The target was a predicted KH-domain RNA-binding protein from Methanopyri, possibly a ribosomal protein.

Target sequence: MTQVKRLSGKERRALRARAVLLDPVVRIGKKGLTSGVIQEVDRQLEERGLIKVRFERNILRRYDRKELAEELARKVNAELIDVRGRTAVLFRPREGWRRFHGLSR

Starting nanobody, numbered sequentially along the chain: QVQLQESGGGLVQAGGSLRLSCAASGNIDNFLEIGWYRQAPGKEREFVAGIVVVTPIYADSVKGRFTISRDNAKNTVYLQMNSLKPEDTAVYYCAALDFLDGADYWGQGTQVTVSS

All structures and binding outcomes described here were computed rather than measured.

The first mutant combined Leu32Gln in the binder's CDR1 with Leu97Thr in CDR3. Leu32 had rested on target Gly49, Leu50 and Phe91, and Leu97 on target Arg94. The pair rendered the binder far less potent in the prediction, and no reliable complex emerged. A polar amide may have suited the hydrophobic patch poorly, though the substitutions were not tested separately.

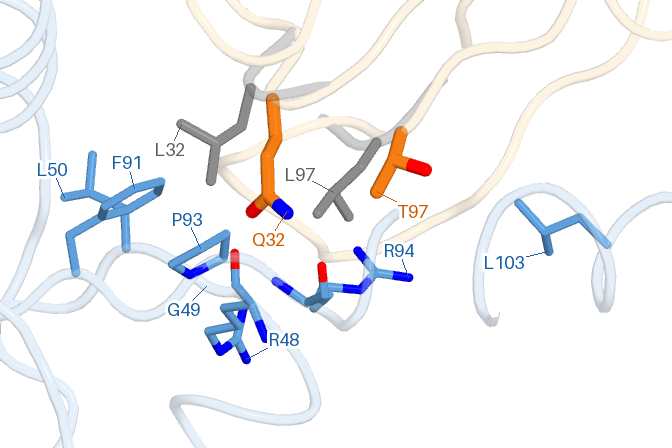
Leu32Gln and Leu97Thr near target Leu50, Phe91 and Arg94, with old side chains gray, new ones orange and target residues blue. Dashes in these pictures mark polar contacts in a single prediction; the description keeps to bonds found in a majority of the models.

Val52Phe changed a CDR2 residue lying against target Trp97 and His101, while Asp101Glu lengthened a CDR3 residue that grazed target Arg48. This mutant was expected to bind more avidly than the starting design and became the current lead. Phe52 reached target Leu7, Phe91, Pro93, His101 and Leu103, whereas Glu101 stayed peripheral. The ring plausibly filled hydrophobic space that valine could not.

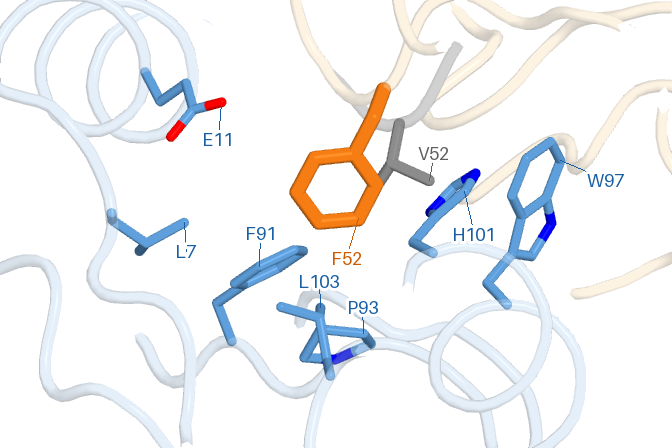
Val52Phe among target Leu7, Phe91, Pro93, His101 and Leu103.

Glu33Asp shortened a CDR1 side chain that packed against and hydrogen-bonded to target Trp97. With it came Gly102Ile, at the fringe of target Glu47 and Arg48. The mutant looked like a large step backward in the model, with no dependable pose. Lost reach at 33 or added bulk at 102 could have been responsible.

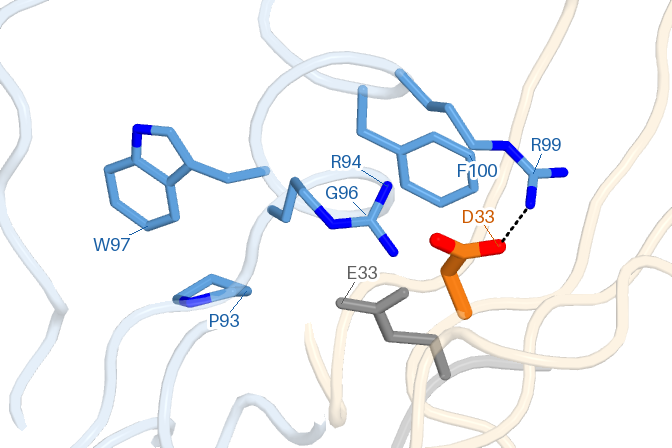
Glu33Asp beside target Arg94 and Trp97.

Next came Val54Asn and Leu100Tyr. Val54 had packed on target Lys10 and Glu11, and Leu100 had formed a backbone hydrogen bond with target Arg48. Predicted binding worsened sharply. Without a trustworthy structure, the cause remained unclear.

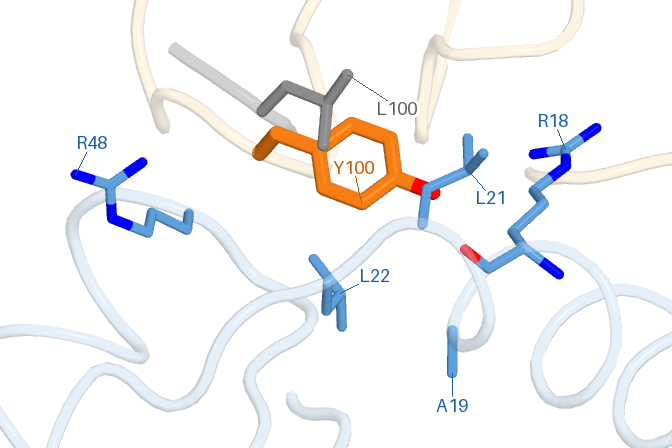
Leu100Tyr, laid onto the earlier pose, near target Leu21, Leu22 and Arg48.

Phe99Tyr added a hydroxyl to a CDR3 ring lying on target Arg18, Leu22 and Leu50, and Leu100Asp placed a charge at the neighbor bonded to target Arg48. Together they probably impaired binding severely, as the model found no convincing arrangement. Both brought polar groups toward target leucines, where shedding water may have been costly.

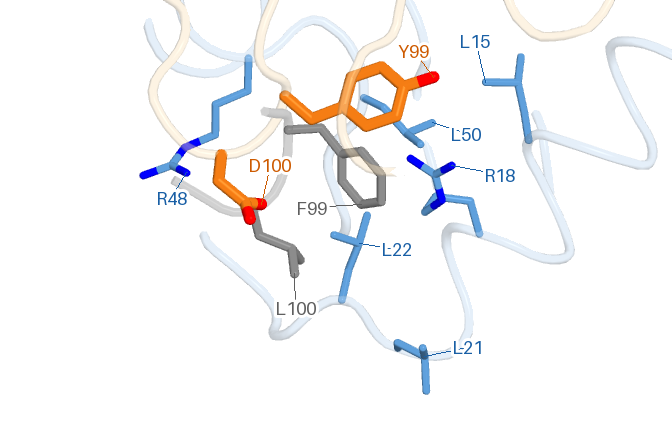
Phe99Tyr and Leu100Asp near target Arg18, Leu22, Arg48 and Leu50.

Phe99Leu removed that same ring, and Gly102Ser added a small side chain near target Glu47 and Arg48. These substitutions left the binder less potent by prediction. Leu99 kept target Arg18 and Leu50 but missed Leu22, and binder Leu32 lost target Leu50. Ser102 gained little, so thinner hydrophobic packing was a plausible cause.

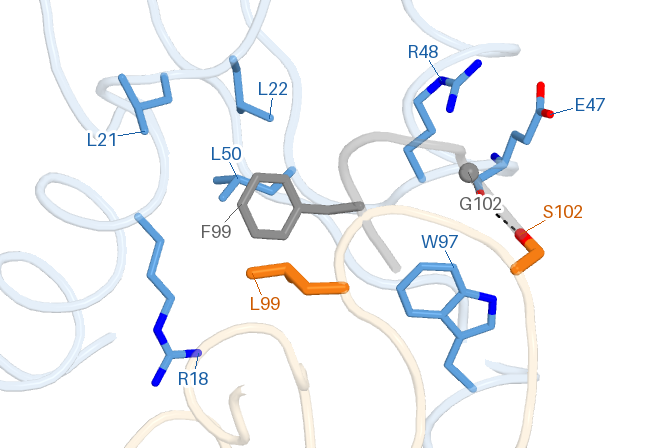
Phe99Leu and Gly102Ser near target Arg18, Leu22, Arg48 and Leu50.

Leu97Tyr and Asp104Glu altered two CDR3 partners of target Arg94, the first packing on it and the second forming a salt bridge. The mutant was expected to bind less avidly than the current lead. Tyr97 hydrogen-bonded to the backbone of target Glu47 and Arg48, but Glu104 lost the salt bridge, and binder Glu33 lost its hydrogen bond to target Trp97. The new bonds apparently did not repay those losses.

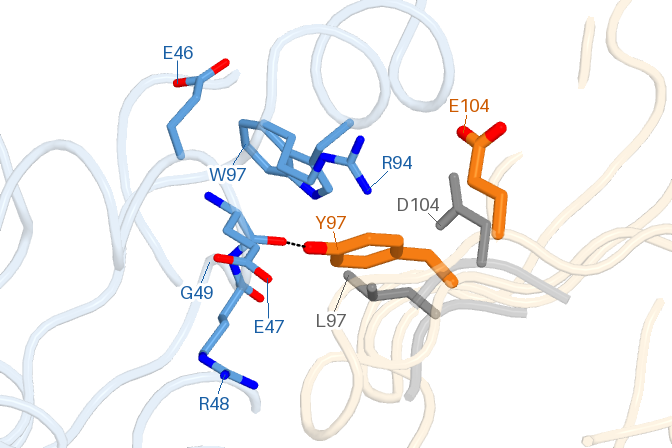
Leu97Tyr and Asp104Glu near target Glu47, Arg48 and Arg94.

Leu32Phe enlarged the residue on target Gly49, Leu50 and Phe91, while Ile34Val trimmed one that only brushed target Trp97. The computed result looked like a major setback, without a credible complex. Taken with the earlier glutamine mutant, it suggested that position 32 might need leucine's shape as well as its hydrophobicity.

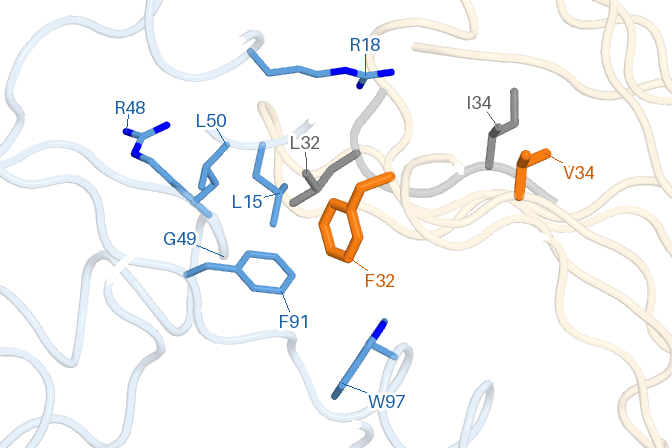
Leu32Phe and Ile34Val near target Leu50, Phe91 and Trp97.

Glu101Asp and Gly102Ala concerned two residues that skimmed target Glu47 and Arg48. Modelled binding worsened. Ala102 packed on both, but Asp101 held no lasting contact, and binder Leu32 slipped off target Gly49 and Leu50. Even a methyl group at 102 may have disturbed the neighboring loops.

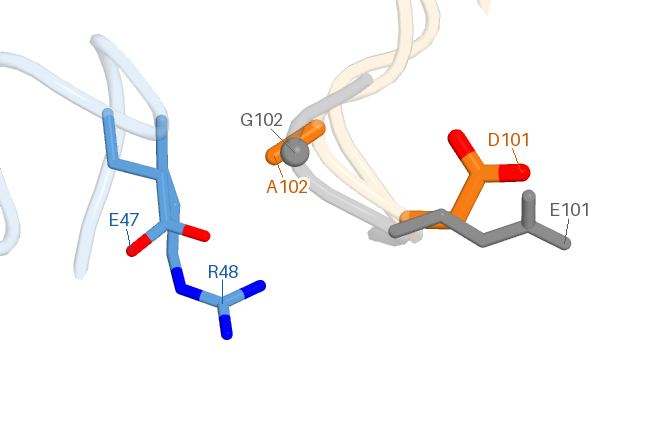
Gly102Ala and Glu101Asp beside target Glu47 and Arg48.

Leu32Met was paired with Phe99Leu, changing two binder residues that shared target Leu50. They probably weakened binding greatly, and no reliable pose was obtained. Both replacements were nonpolar, which again suggested that shape mattered here.

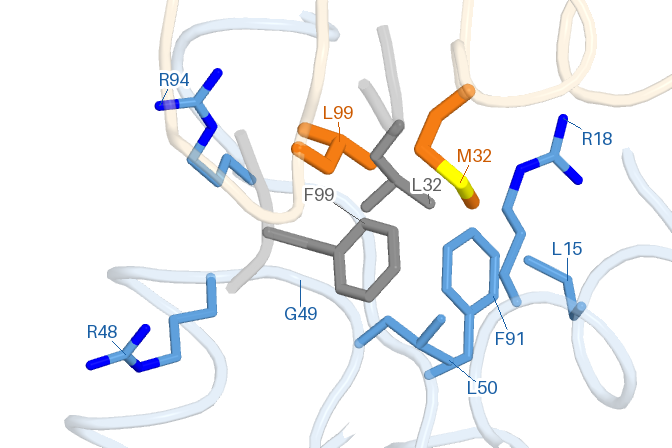
Leu32Met and Phe99Leu around target Arg18, Leu50 and Phe91.

Asp29Phe replaced a CDR1 residue in slight contact with target Arg18, and Leu97Asp replaced the leucine packed on target Arg94. The pair rendered the binder far more potent in the prediction, and this mutant became the current lead. Phe29 packed on Arg18 and made a backbone hydrogen bond with it. Asp97 formed a salt bridge with Arg94 and a hydrogen bond with target Trp97, while binder Leu32 shifted onto target Leu15 and Trp97. Arginine offers both a charge and a flat surface, and the mutant seemed to exploit one at each site, although neither substitution could be credited alone.

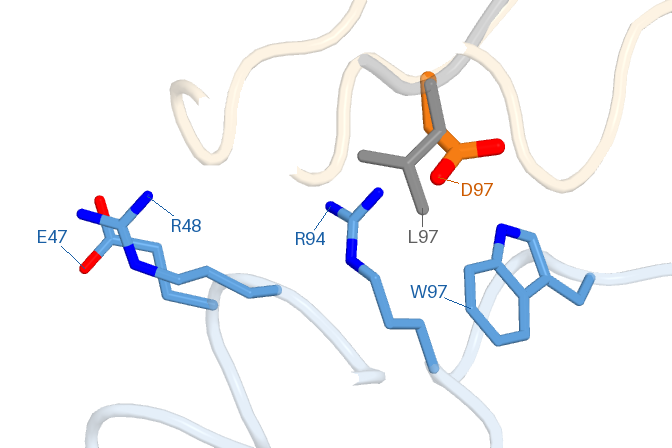
Leu97Asp beside target Arg94 and Trp97.

On this background, Phe99Leu was combined with Gly102Val. Phe99 still lay on target Arg18, Leu22 and Leu50, and Gly102 near target Glu47 and Arg48. The mutant was expected to bind much less avidly than the current lead. Leu99 kept those partners and Val102 added packing, while binder Leu32 lost target Leu15. The contacts hardly explained so large a drop, but every replacement of Gly102 had accompanied a decline, hinting that the loop needed glycine's flexibility.

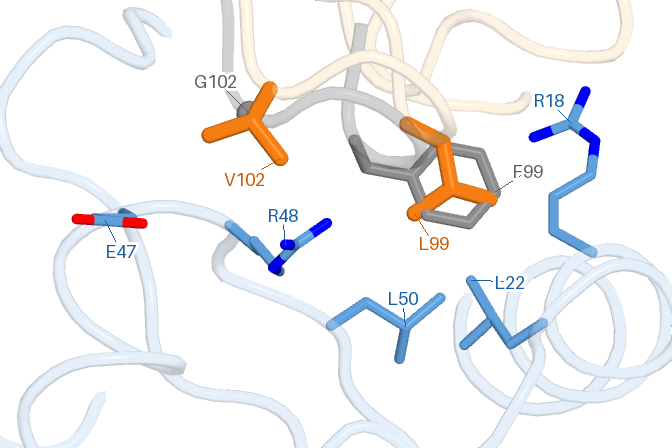
Phe99Leu and Gly102Val near target Arg18, Leu22, Glu47, Arg48 and Leu50.

Thr55Arg changed a CDR2 residue that hydrogen-bonded to target Glu11 and packed on target Arg99, and Asp104Tyr removed an acid paired with target Arg94. In the model this looked like a long step backward. Arg55 formed a salt bridge with Glu11, but Tyr104 lay on target Phe100 and the binder shifted. The new ion pair apparently could not offset the lost one and the altered fit.

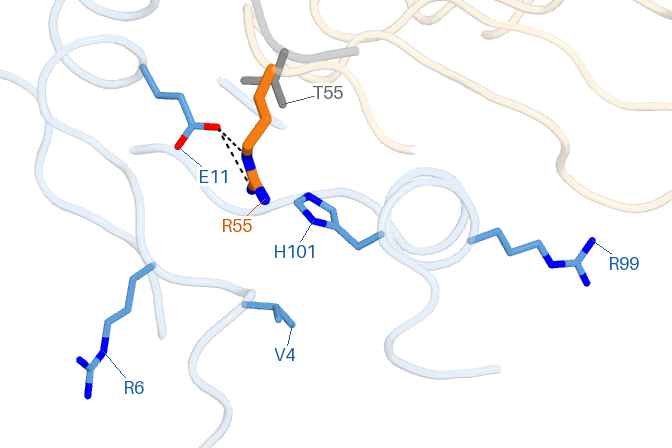
Thr55Arg near target Glu11 and Arg99.

Glu33Lys reversed the charge of a residue now hydrogen-bonded to the backbone of target Arg98 and Arg99. Phe52Tyr modified a ring now surrounded by target Leu7, Glu11, Phe91, Trp97, Arg99 and Phe100. Predicted binding fell steeply. The binder moved, Lys33 kept only target Trp97, and Tyr52 touched target Phe91, Pro93 and Trp97. Lysine was probably ill suited to this arginine-rich segment, and the hydroxyl may have added a burial cost.

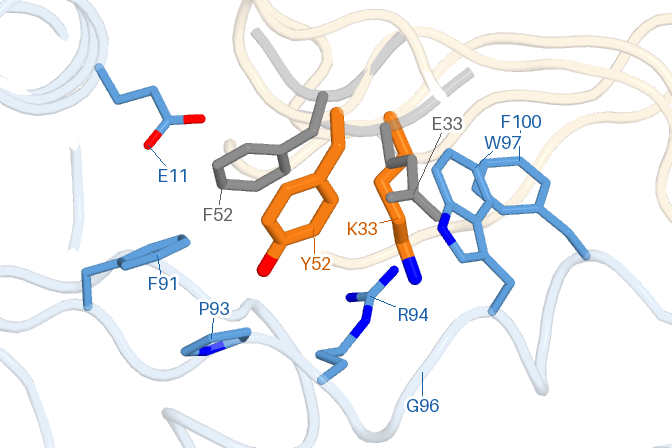
Phe52Tyr and Glu33Lys near target Phe91, Pro93, Arg94 and Trp97.

Phe29Leu exchanged the ring on target Arg18 for an aliphatic group, and Val53Leu enlarged a CDR2 residue on target Glu11, Ala14 and Arg18. They probably impaired binding. Leu29 retained its contacts and Leu53 added target Leu15, but binder Phe52 lost target Leu7 and binder Val54 lost target Glu11. The larger residue may have displaced its neighbors, or leucine may have covered arginine less well.

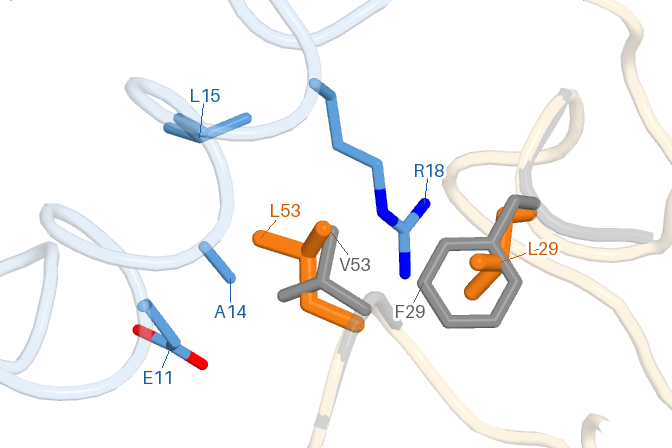
Val53Leu and Phe29Leu near target Glu11, Ala14, Leu15 and Arg18.

Phe29Asp restored the original residue beside target Arg18, while Asp97Gly deleted the side chain bonded to target Arg94 and Trp97. The pair made the binder less potent by prediction. The pose shifted, and Gly97 scarcely reached Arg94. New salt bridges, from binder Asp29 to Arg18 and binder Glu33 to Arg94, seemingly did not make up for the lost contacts.

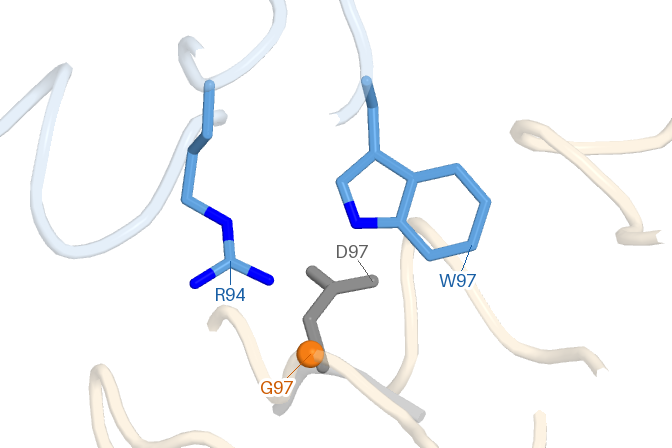
Asp97Gly beside target Arg94 and Trp97.

Phe29Arg put a positive charge at the contact with target Arg18, and Thr55Pro removed the residue hydrogen-bonded to target Glu11. The mutant was expected to bind far less avidly than the current lead and gave no dependable pose. Repulsion between arginines or proline's constraint on CDR2 could each have contributed.

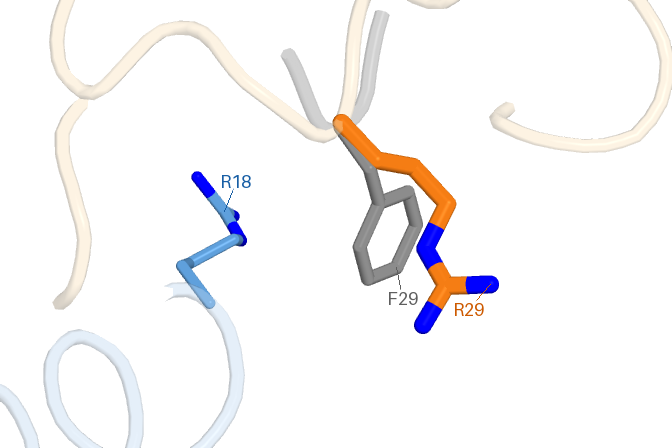
Phe29Arg, laid onto the earlier pose, beside target Arg18.

The best design overall carried Asp29Phe, Val52Phe, Leu97Asp and Asp101Glu. Its complex was modelled with confidence, and it was predicted to bind far better than the starting nanobody.

Final sequence: QVQLQESGGGLVQAGGSLRLSCAASGNIFNFLEIGWYRQAPGKEREFVAGIFVVTPIYADSVKGRFTISRDNAKNTVYLQMNSLKPEDTAVYYCAADDFLEGADYWGQGTQVTVSS

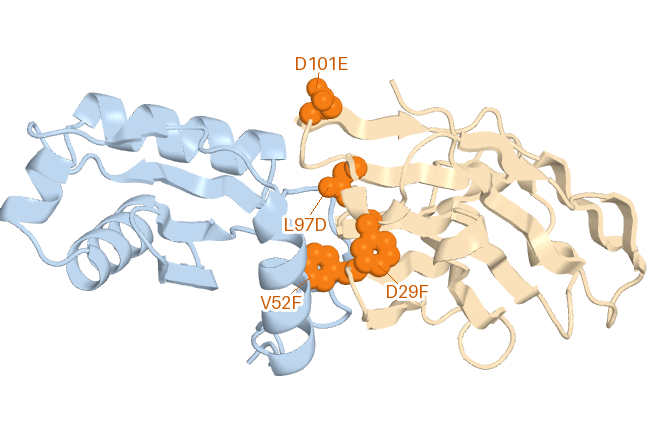
The final complex, with the target pale blue, the binder pale orange and side chains that differ from the start as orange spheres.

For this target, the predictions favored a binder with fitted hydrophobic side chains: Phe52 against target Leu7, Phe91 and Trp97, Leu32 against target Leu15 and Leu50, and Phe29 and Phe99 on target Arg18. They favored acids along the target's basic loop and the adjoining helix, with Asp97 and Asp104 paired to target Arg94 and Glu33 bonded to the backbone of target Arg98 and Arg99. The compact binder residues Val53, Val54 and Thr55 suited the helix around target Glu11, and Leu100 and Gly102 were best retained.

The predictions disfavored positive charge at binder positions 29 and 33, polar additions at 52, 99 and 100, the tested replacements of Leu32 and Asp104, and any side chain tried at 102. Because substitutions always came in pairs, these preferences remained inferences, and a new contact seldom helped when established ones were lost.